# Side-chain swaps in a nanobody designed against a surface-adhesin protein E-like domain

Target, a surface-adhesin protein E-like domain-containing protein from a Burkholderiaceae bacterium: MDLREVNVFVLSNYVFQTSSGEKSVLVRQRLDCNRGRYKILAFKSFSKTNAKGNMIISNGVSKGWLYIAPRTPDSILQKIVCSG

Starting nanobody, numbered sequentially along its chain: QVQLQESGGGLVQPGGSLRLSCAASGSISGIYRMGWYRQAPGKQRELVAAIDIYGSTNYADSVKGRFTISRDNAKNTVYLQMNSLKPEDTAVYYCTAADFMRAREYWGQGTQVTVSS

In silico complex, binder last:
């Protein structure tokens, strides 16, 4: 019984356009609150902020689990999502 | 922070091979794509190859069939195998990494590749 796995979308806006022309990226994650780990299920990147403009890269193949390091943005996301 | 360290550049004869490495260290959990760009003197920076966390690759037309990008997840390292090198491949090669958690693209310091007789 897995009680604390949560799907989360993370939208990130680049301050400066990436070398591939990206201004934002939307990432779908599966967060395992009990083990402090996540996996990236999909990402899409876009030419404008807030997932607007042209989609530049899209990939949806799940990869293995990644563990959350302390004092990182990942750990802040875990704290918000898993606490409540 | 993410640090990128390139290695493997050098001088090689036309038709030769080199393997570039880029080791990523620091807080790397947000990196979803890494790649190589190059810049020759007086030219614009151009994509060479990129690989995402799913292993999906993208190559510039000028290097397809000659260059191969790969990733060692255990070492957080990407490689660029460069075969059949030509004088026009001469450039500084930069490793890059895109990080969705910090909303940043990181760049290494670059490694020189020179192809001449």
């Amino acid at each position: 019984m897995d009680l604390r796995e949560v799907n989360v979308f993370v939208l990130s806006n680049y301050v400066f356009q990436t070398s591939s022309g990206e201004k934002s990226v939307l990432v779908r994650q599966r967060l395992d609150c009990n083990r402090g780990r996540y996996k990236i299920l999909a990402f899409k990147s876009f030419s404008k902020t807030n997932a607007k403009g042209n989609m530049i890269i899209s990939n949806g193949v799940s990869k293995g689990w990644l563990y959350i390091a302390p004092r990182t943005p990942d750990s802040i996301l875990q704290k918000i999502v898993c606490s409540g | 922070q993410v640090q990128l360290q390139e290695s493997g550049g050098g001088l090689v004869q036309p038709g030769g091979s080199l393997r570039l490495s880029c080791a990523a260290s620091g807080s790397i959990s947000g990196i979803y794509r890494m790649g190589w760009y190059r810049q020759a003197p007086g030219k614009q920076r151009e994509l060479v190859a990129a690989i995402d966390i799913y292993g999906s690759t993208n190559y510039a037309d000028s290097v397809k069939g000659r260059f191969t990008i790969s990733r060692d997840n255990a070492k957080n390292t990407v490689y660029l195998q460069m075969n059949s090198l030509k004088p026009e491949d001469t450039a500084v090669y930069y490793c890059t990494a895109a990080d969705f958690m910090r909303a940043r693209e990181y760049w290494g310091q670059g490694t020189q590749v020179t192809v001449s007789s």

All structures and outcomes here are predictions, with no measured affinity behind them.

## Variant 1: A103F

The first swap replaced the small Ala103 in the nanobody's CDR3 with an aromatic ring. The starting sequence, which served as the working design, could not be placed reliably on the target, so Ala103 had no identifiable partners. The variant scored below it. Its own placement was also uncertain, leaving the drop unexplained.

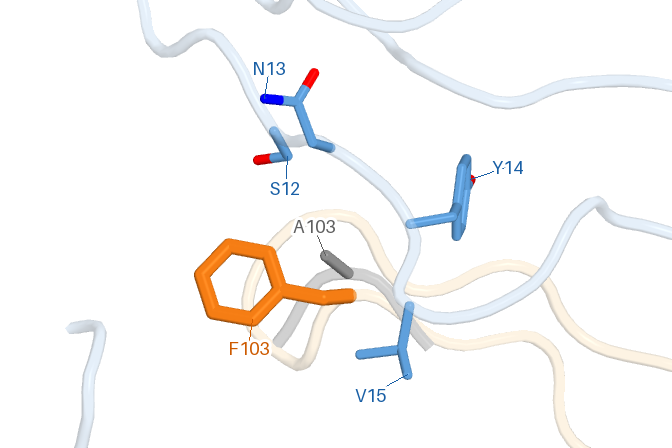
Binder swap A103F near target Ser12, Asn13, Tyr14 and Val15, with the old side chain gray, the new one orange and target residues blue. Each close-up shows one of several predicted models, with close polar atoms joined by dashes; only those that persist from model to model count as bonds in the text.

## Variant 2: Y32A and F100L

Binder Tyr32 in CDR1 and Phe100 in CDR3, neither with established contacts, both gave up their rings. Together the swaps scored below the working design. No dependable pose emerged, and neither swap could be blamed individually.

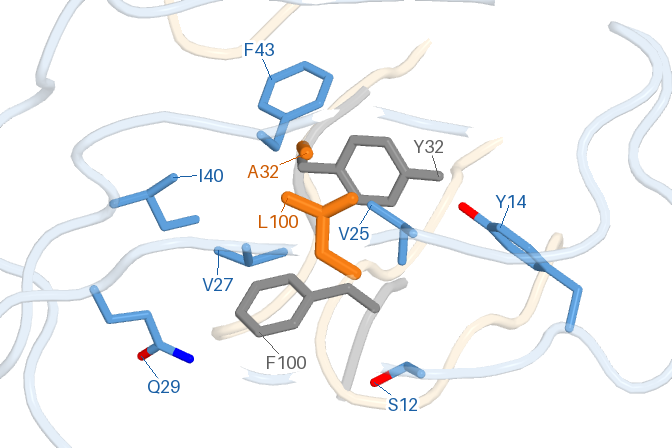
Binder swaps Y32A and F100L with target Tyr14, Val25, Val27, Ile40 and Phe43.

## Variant 3: G30S

Serine replaced the flexible Gly30 of CDR1, whose surroundings on the target were unknown. The variant scored about level with the working design. Its binding mode remained unresolved, and the swap was not kept.

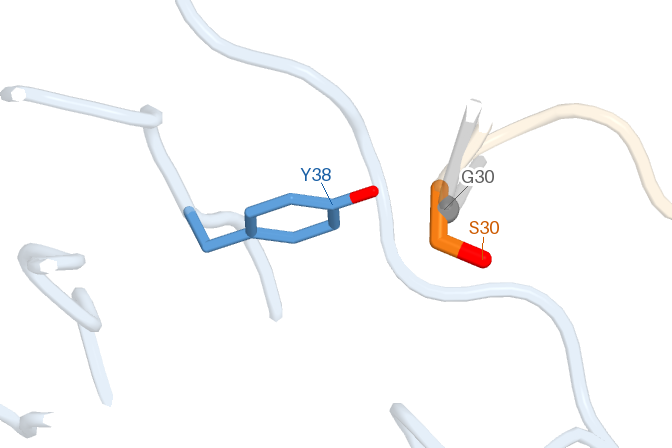
Binder swap G30S beside target Tyr38.

## Variant 4: Y32S and R33S

Two CDR1 neighbours without assigned partners became serines, removing a ring and a positive charge. This pair scored below the working design. The complex stayed too uncertain to show which loss mattered.

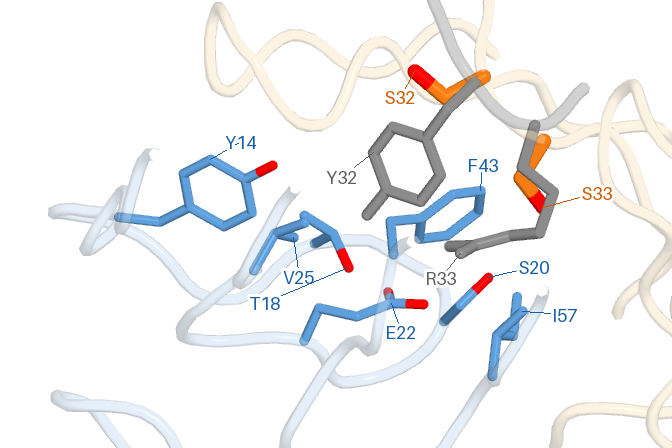
Binder swaps Y32S and R33S with target Tyr14, Ser20, Glu22, Phe43 and Ile57.

## Variant 5: S29D

A negative charge was introduced at binder Ser29, another CDR1 residue with no known contacts. The result was essentially a tie. Aspartate brought no trustworthy pose, and serine stayed.

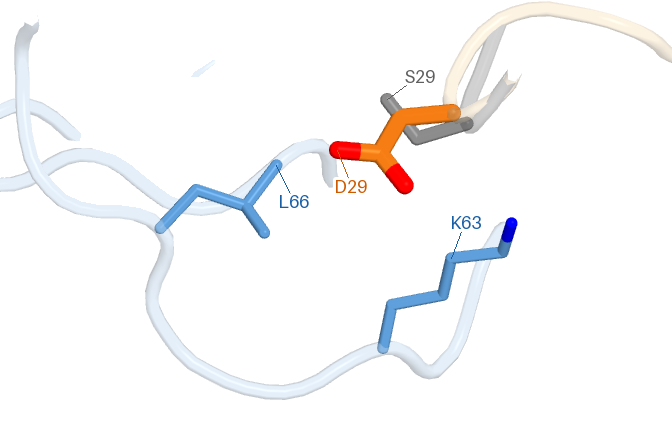
Binder swap S29D near target Lys63 and Leu66, with the old binder laid onto the new pose.

## Variant 6: Y32M

Binder Tyr32, its partners still undefined, was changed on its own to the flexible, hydrophobic methionine. The variant scored below the working design. Although it could not be placed with confidence, the result suggested that hydrophobic bulk alone did not replace tyrosine.

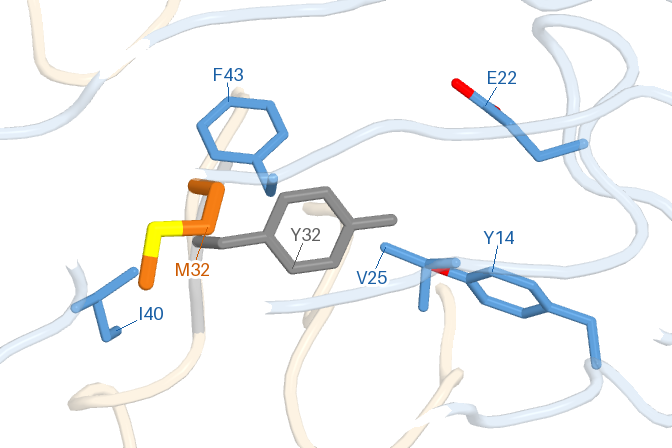
Binder swap Y32M with target Tyr14, Glu22, Val25, Ile40 and Phe43.

## Variant 7: S27T and F100L

A methyl group was added to Ser27 in CDR1, and Phe100 in CDR3 became leucine. Neither had a reliable position against the target. The combination came in below the working design, with no firm structure to explain why.

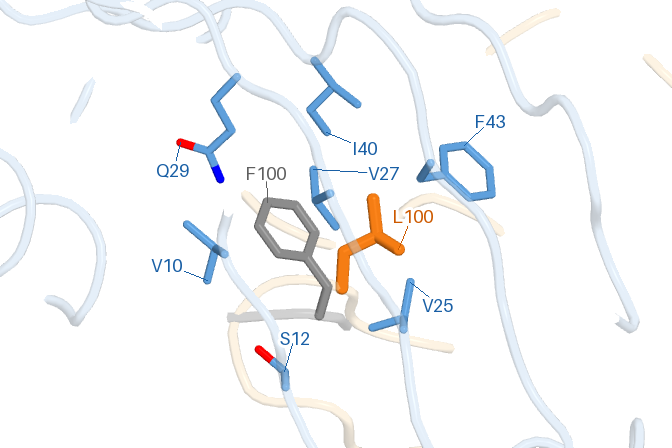
Binder swap F100L with target Val10, Val25, Val27, Ile40 and Phe43.

## Variant 8: S29N and R33H

In CDR1, Ser29 became an amide and Arg33 a shorter, mostly neutral histidine. Contacts were unknown for both original residues. The working design scored above this variant. The pose remained in doubt, and this comparison could not separate the two effects.

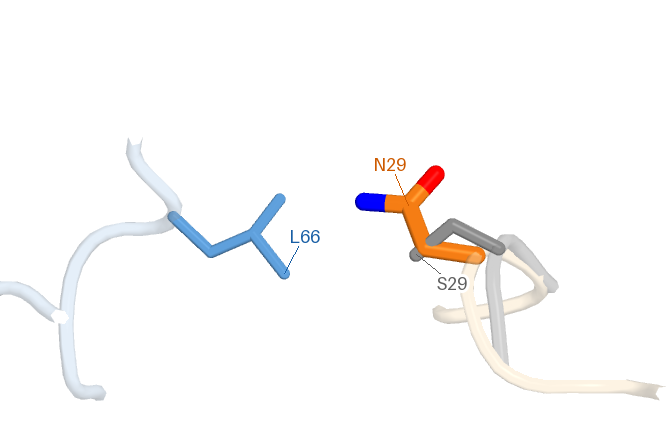
Binder swap S29N near target Leu66, with the old binder laid onto the new pose.

## Variant 9: S29T

Threonine preserved the hydroxyl of binder Ser29, which still lacked defined partners, and added a branch. The two designs scored about the same. No convincing interface appeared, and the swap was set aside.

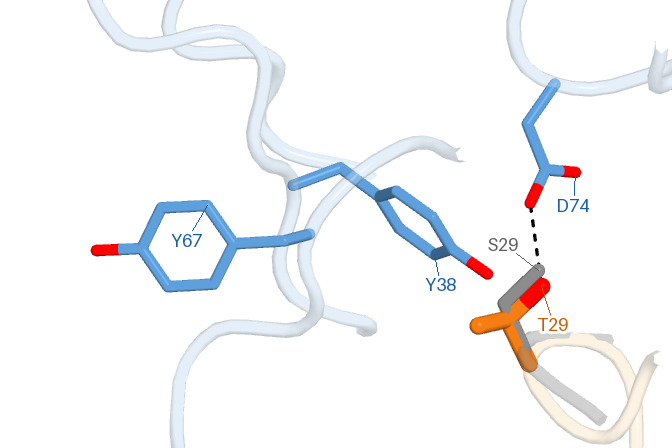
Binder swap S29T with target Tyr38, Tyr67 and Asp74.

## Variant 10: Y32R

A long, positively charged arginine took the place of binder Tyr32, whose contacts remained unresolved. It scored below the working design and gave no reliable pose. Every replacement of this tyrosine had now accompanied a drop, hinting that its ring, its hydroxyl or both were useful.

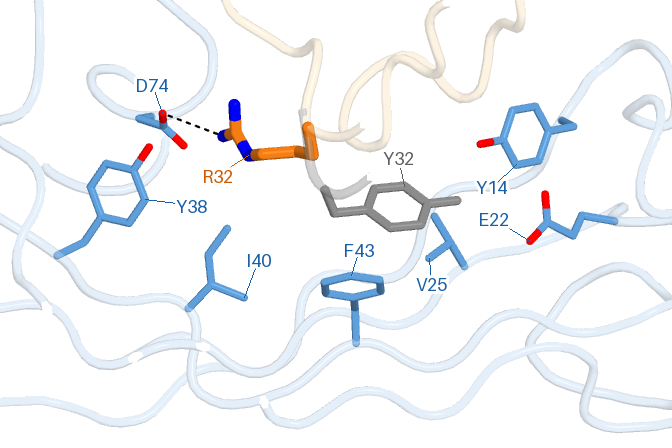
Binder swap Y32R with target Tyr14, Glu22, Tyr38, Phe43 and Asp74.

## Variant 11: M101N

Met101 in CDR3, with no established partners, was exchanged for the shorter, polar asparagine. The variant scored neither clearly above nor below the working design. Its placement was still ambiguous, and methionine was retained.

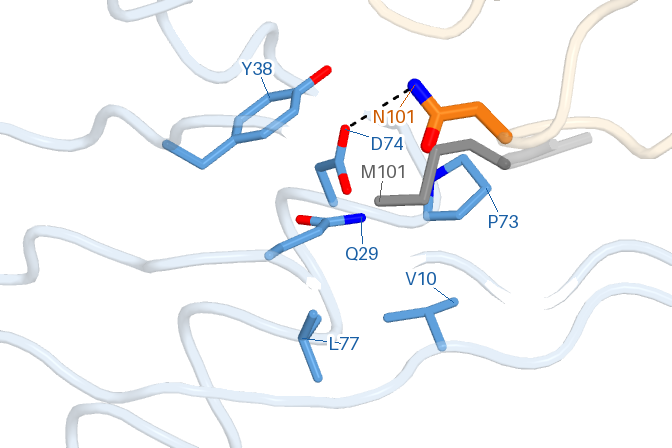
Binder swap M101N with target Val10, Tyr38, Pro73, Asp74 and Leu77.

## Variant 12: S29N

Binder Ser29, still without assignable contacts, became asparagine, this time with Arg33 intact. The variant scored above the working design and replaced it.

The nanobody now had a confident pose. Its Asn29 rested against target Leu66 and formed hydrogen bonds with the backbone of target Tyr67 and with Asp74, on an adjacent helix. The amide probably combined suitable reach with the ability to donate hydrogen bonds, whereas serine and threonine are shorter and aspartate lacks a side-chain donor. The result also implicated R33H in the drop seen with variant 8.

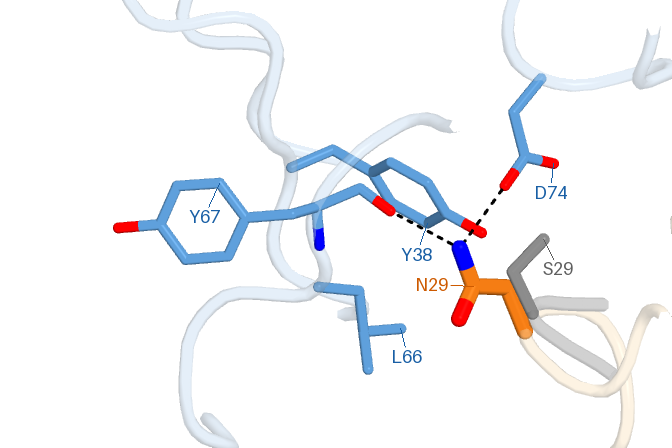
Binder swap S29N with target Tyr38, Leu66, Tyr67 and Asp74.

## Variant 13: F100L

Binder Phe100 was next changed to leucine alone. Its ring lay on the target's strands, against Val10, Val27, Gln29 and Ile40, while its backbone hydrogen-bonded to target Ser12. Leucine scored below the working design, and the pose became uncertain again. The broad ring probably covered this mostly hydrophobic patch better than leucine could, consistent with both earlier variants containing F100L.

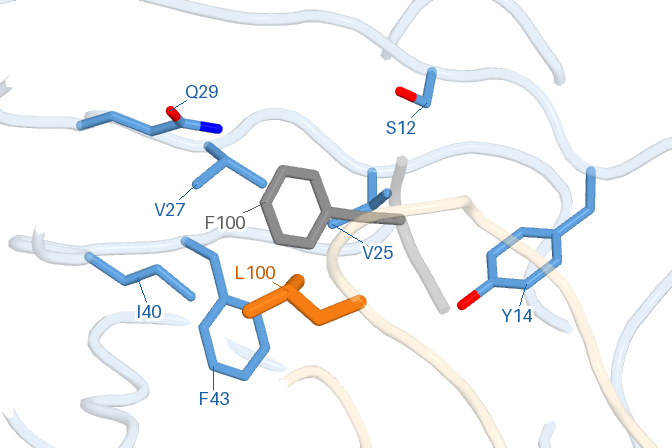
Binder swap F100L with target Ser12, Val25, Val27, Gln29, Ile40 and Phe43.

## Variant 14: M101W

Tryptophan replaced binder Met101, which had leaned on the target's helical Pro73 and Asp74. This variant scored far above the working design, and the swap was carried forward with S29N.

Trp101 kept those partners, extended to target Val10, Gln29, Tyr38 and Leu77, and was modelled with hydrogen bonding to Tyr38 and Asp74. Binder Phe100 gave up its contact with target Gln29. The large indole likely filled a space between helix and strands that neither methionine nor asparagine could fill, while offering a polar NH group.

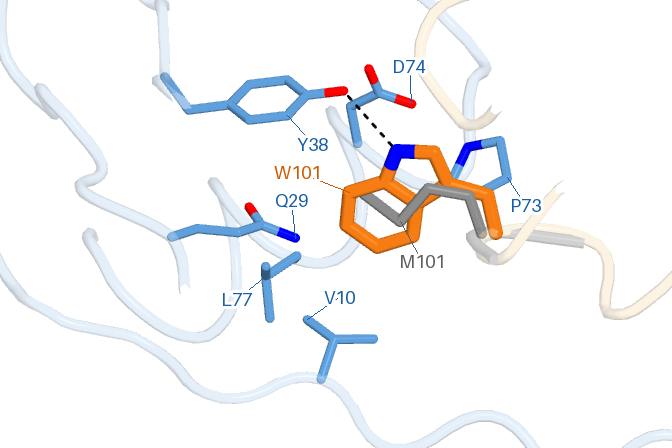
Binder swap M101W with target Val10, Gln29, Tyr38, Pro73, Asp74 and Leu77.

## Variant 15: A98R

Ala98 in CDR3, which only grazed target Tyr14, became arginine. The variant scored far below the working design.

Arg98 reached a target loop, contacting Thr18, hydrogen-bonding to Ser19 and Ser20, and forming a salt bridge with Glu22. However, binder Arg33 lost its own hydrogen bond to Ser20 and salt bridge with Glu22, and binder Tyr32 lost its hydrogen bond to Glu22. Contacts gained elsewhere, including binder Arg33 against target Ile57, did not compensate. The new arginine apparently competed for a loop that CDR1 already engaged.

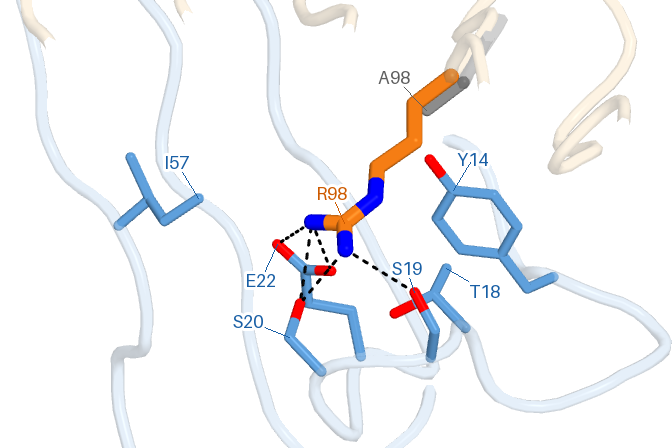
Binder swap A98R with target Tyr14, Thr18, Ser19, Ser20, Glu22 and Ile57.

## Variant 16: N29E

Glutamate replaced binder Asn29, which touched target Leu66 and hydrogen-bonded to Asp74 and the Tyr67 backbone. The outcome was a fall far below the working design.

Glu29 merely lay against target Thr72, and binder Trp101 lost its contacts with target Gln29 and Tyr38. Like aspartate, glutamate has no side-chain donor and would bring a negative charge near target Asp74. This probably cost more here than in variant 5 because there were now asparagine hydrogen bonds to lose.

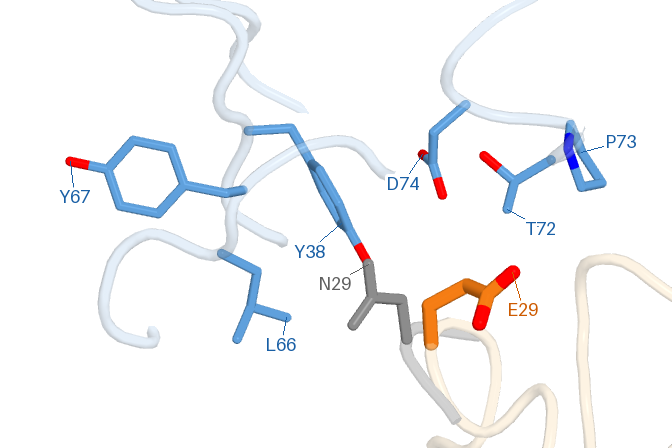
Binder swap N29E with target Tyr38, Leu66, Tyr67, Thr72 and Asp74.

## Variant 17: D52E and Y54G

In CDR2, Asp52 was lengthened to glutamate and Tyr54 reduced to glycine. Asp52 had touched target Phe43 and hydrogen-bonded to Asn59. Tyr54 had lain against target Ala42, Phe43, Asn59, Gly60, Val61 and Lys63, with hydrogen bonds to the backbone of Ile40, Leu41, Ala42 and Val61. The pair scored above the working design, and both swaps were adopted.

Glu52 retained the bond to target Asn59 and packed against Ile57, while Gly54 only brushed Val61. Binder Ile53 newly reached target Phe43. The loop may have settled more comfortably, but the contacts did not readily explain a gain after so many were lost, and neither swap was tested alone.

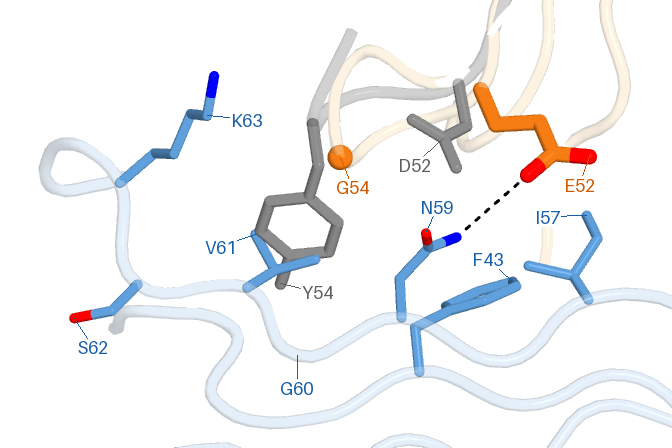
Binder swaps D52E and Y54G with target Phe43, Ile57, Asn59, Val61 and Lys63.

## Variant 18: A98R

With CDR2 altered, arginine was again placed at binder Ala98, still in marginal contact with target Tyr14. The working design scored far above the resulting variant.

Arg98 engaged target Thr18, Ser19, Ser20 and Glu22 much as before. Binder Arg33 lost its bond to Ser20 and moved against Ile57, binder Tyr32 no longer packed on Glu22, and binder Asn29 lost its bond to the Tyr67 backbone. In both backgrounds, the added salt bridge seemed to come at the expense of the CDR1 arrangement.

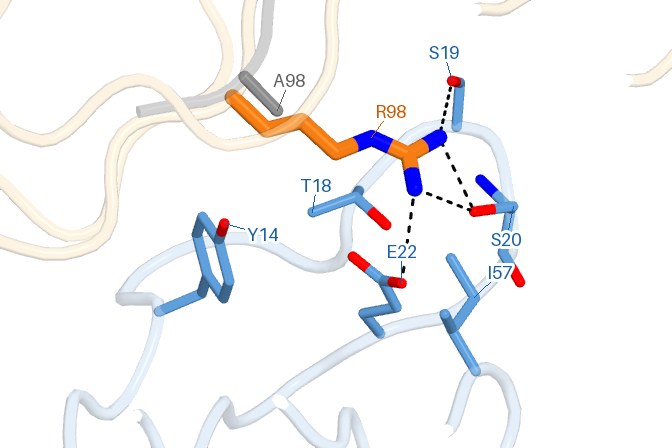
Binder swap A98R beside target Tyr14, Thr18, Ser19, Ser20, Glu22 and Ile57.

## Variant 19: D99I

Asp99 in CDR3, whose only listed interaction was a hydrogen bond from its backbone to target Tyr14, became isoleucine. It scored far below the working design.

That bond survived, and binder Ala103 gained a backbone bond to target Val15. Yet Ala103 stopped packing on target Tyr14, and binder Trp101 lost its contact with target Gln29 and its hydrogen bond to Tyr38. Aspartate may have supported a CDR3 shape that the branched, nonpolar isoleucine disturbed.

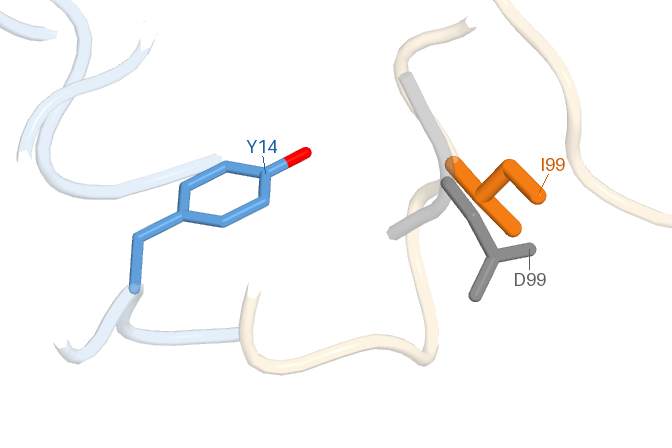
Binder swap D99I beside target Tyr14.

## The best design and what the target favors

Variant 17, carrying S29N, D52E, Y54G and M101W, was the best overall and scored far above the start, with a confidently predicted interface.

Its sequence: QVQLQESGGGLVQPGGSLRLSCAASGSINGIYRMGWYRQAPGKQRELVAAIEIGGSTNYADSVKGRFTISRDNAKNTVYLQMNSLKPEDTAVYYCTAADFWRAREYWGQGTQVTVSS

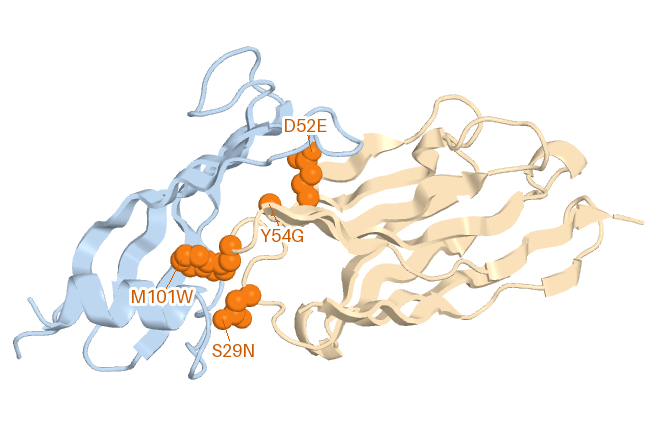
The whole final complex, with the target pale blue, the binder pale orange and side chains that differ from the start as orange spheres.

The predictions favored two aromatic anchors in CDR3. Binder Phe100 covered target Val10, Val25, Val27, Ile40 and Phe43, while Trp101 spanned the strands and the helix bearing Pro73, Asp74 and Leu77, hydrogen-bonding to Tyr38.

In CDR1, they favored a neutral amide at position 29, facing target Asp74 and the Tyr67 backbone. Binder Tyr32 supplied a ring against target Val25, Phe43 and Ile57 and hydrogen bonds to Tyr14 and Glu22, and Arg33 supplied a long cation for target Ser20 and Glu22. In CDR2, Glu52 and Gly54 were favored as a pair, with Ile53 resting on target Ile40, Phe43 and Val61. Binder Tyr37, Glu105 and Trp107 met target Ser19, but were never varied.

The predictions argued against replacing binder Tyr32 or Arg33, leucine at 100, glutamate at 29, isoleucine at 99, and enlarging the alanines at 98 and 103 to arginine and phenylalanine, respectively. Overall, they favored aromatic coverage of the target's hydrophobic strands and well-matched polar partners for its loops, without additions that displaced existing contacts.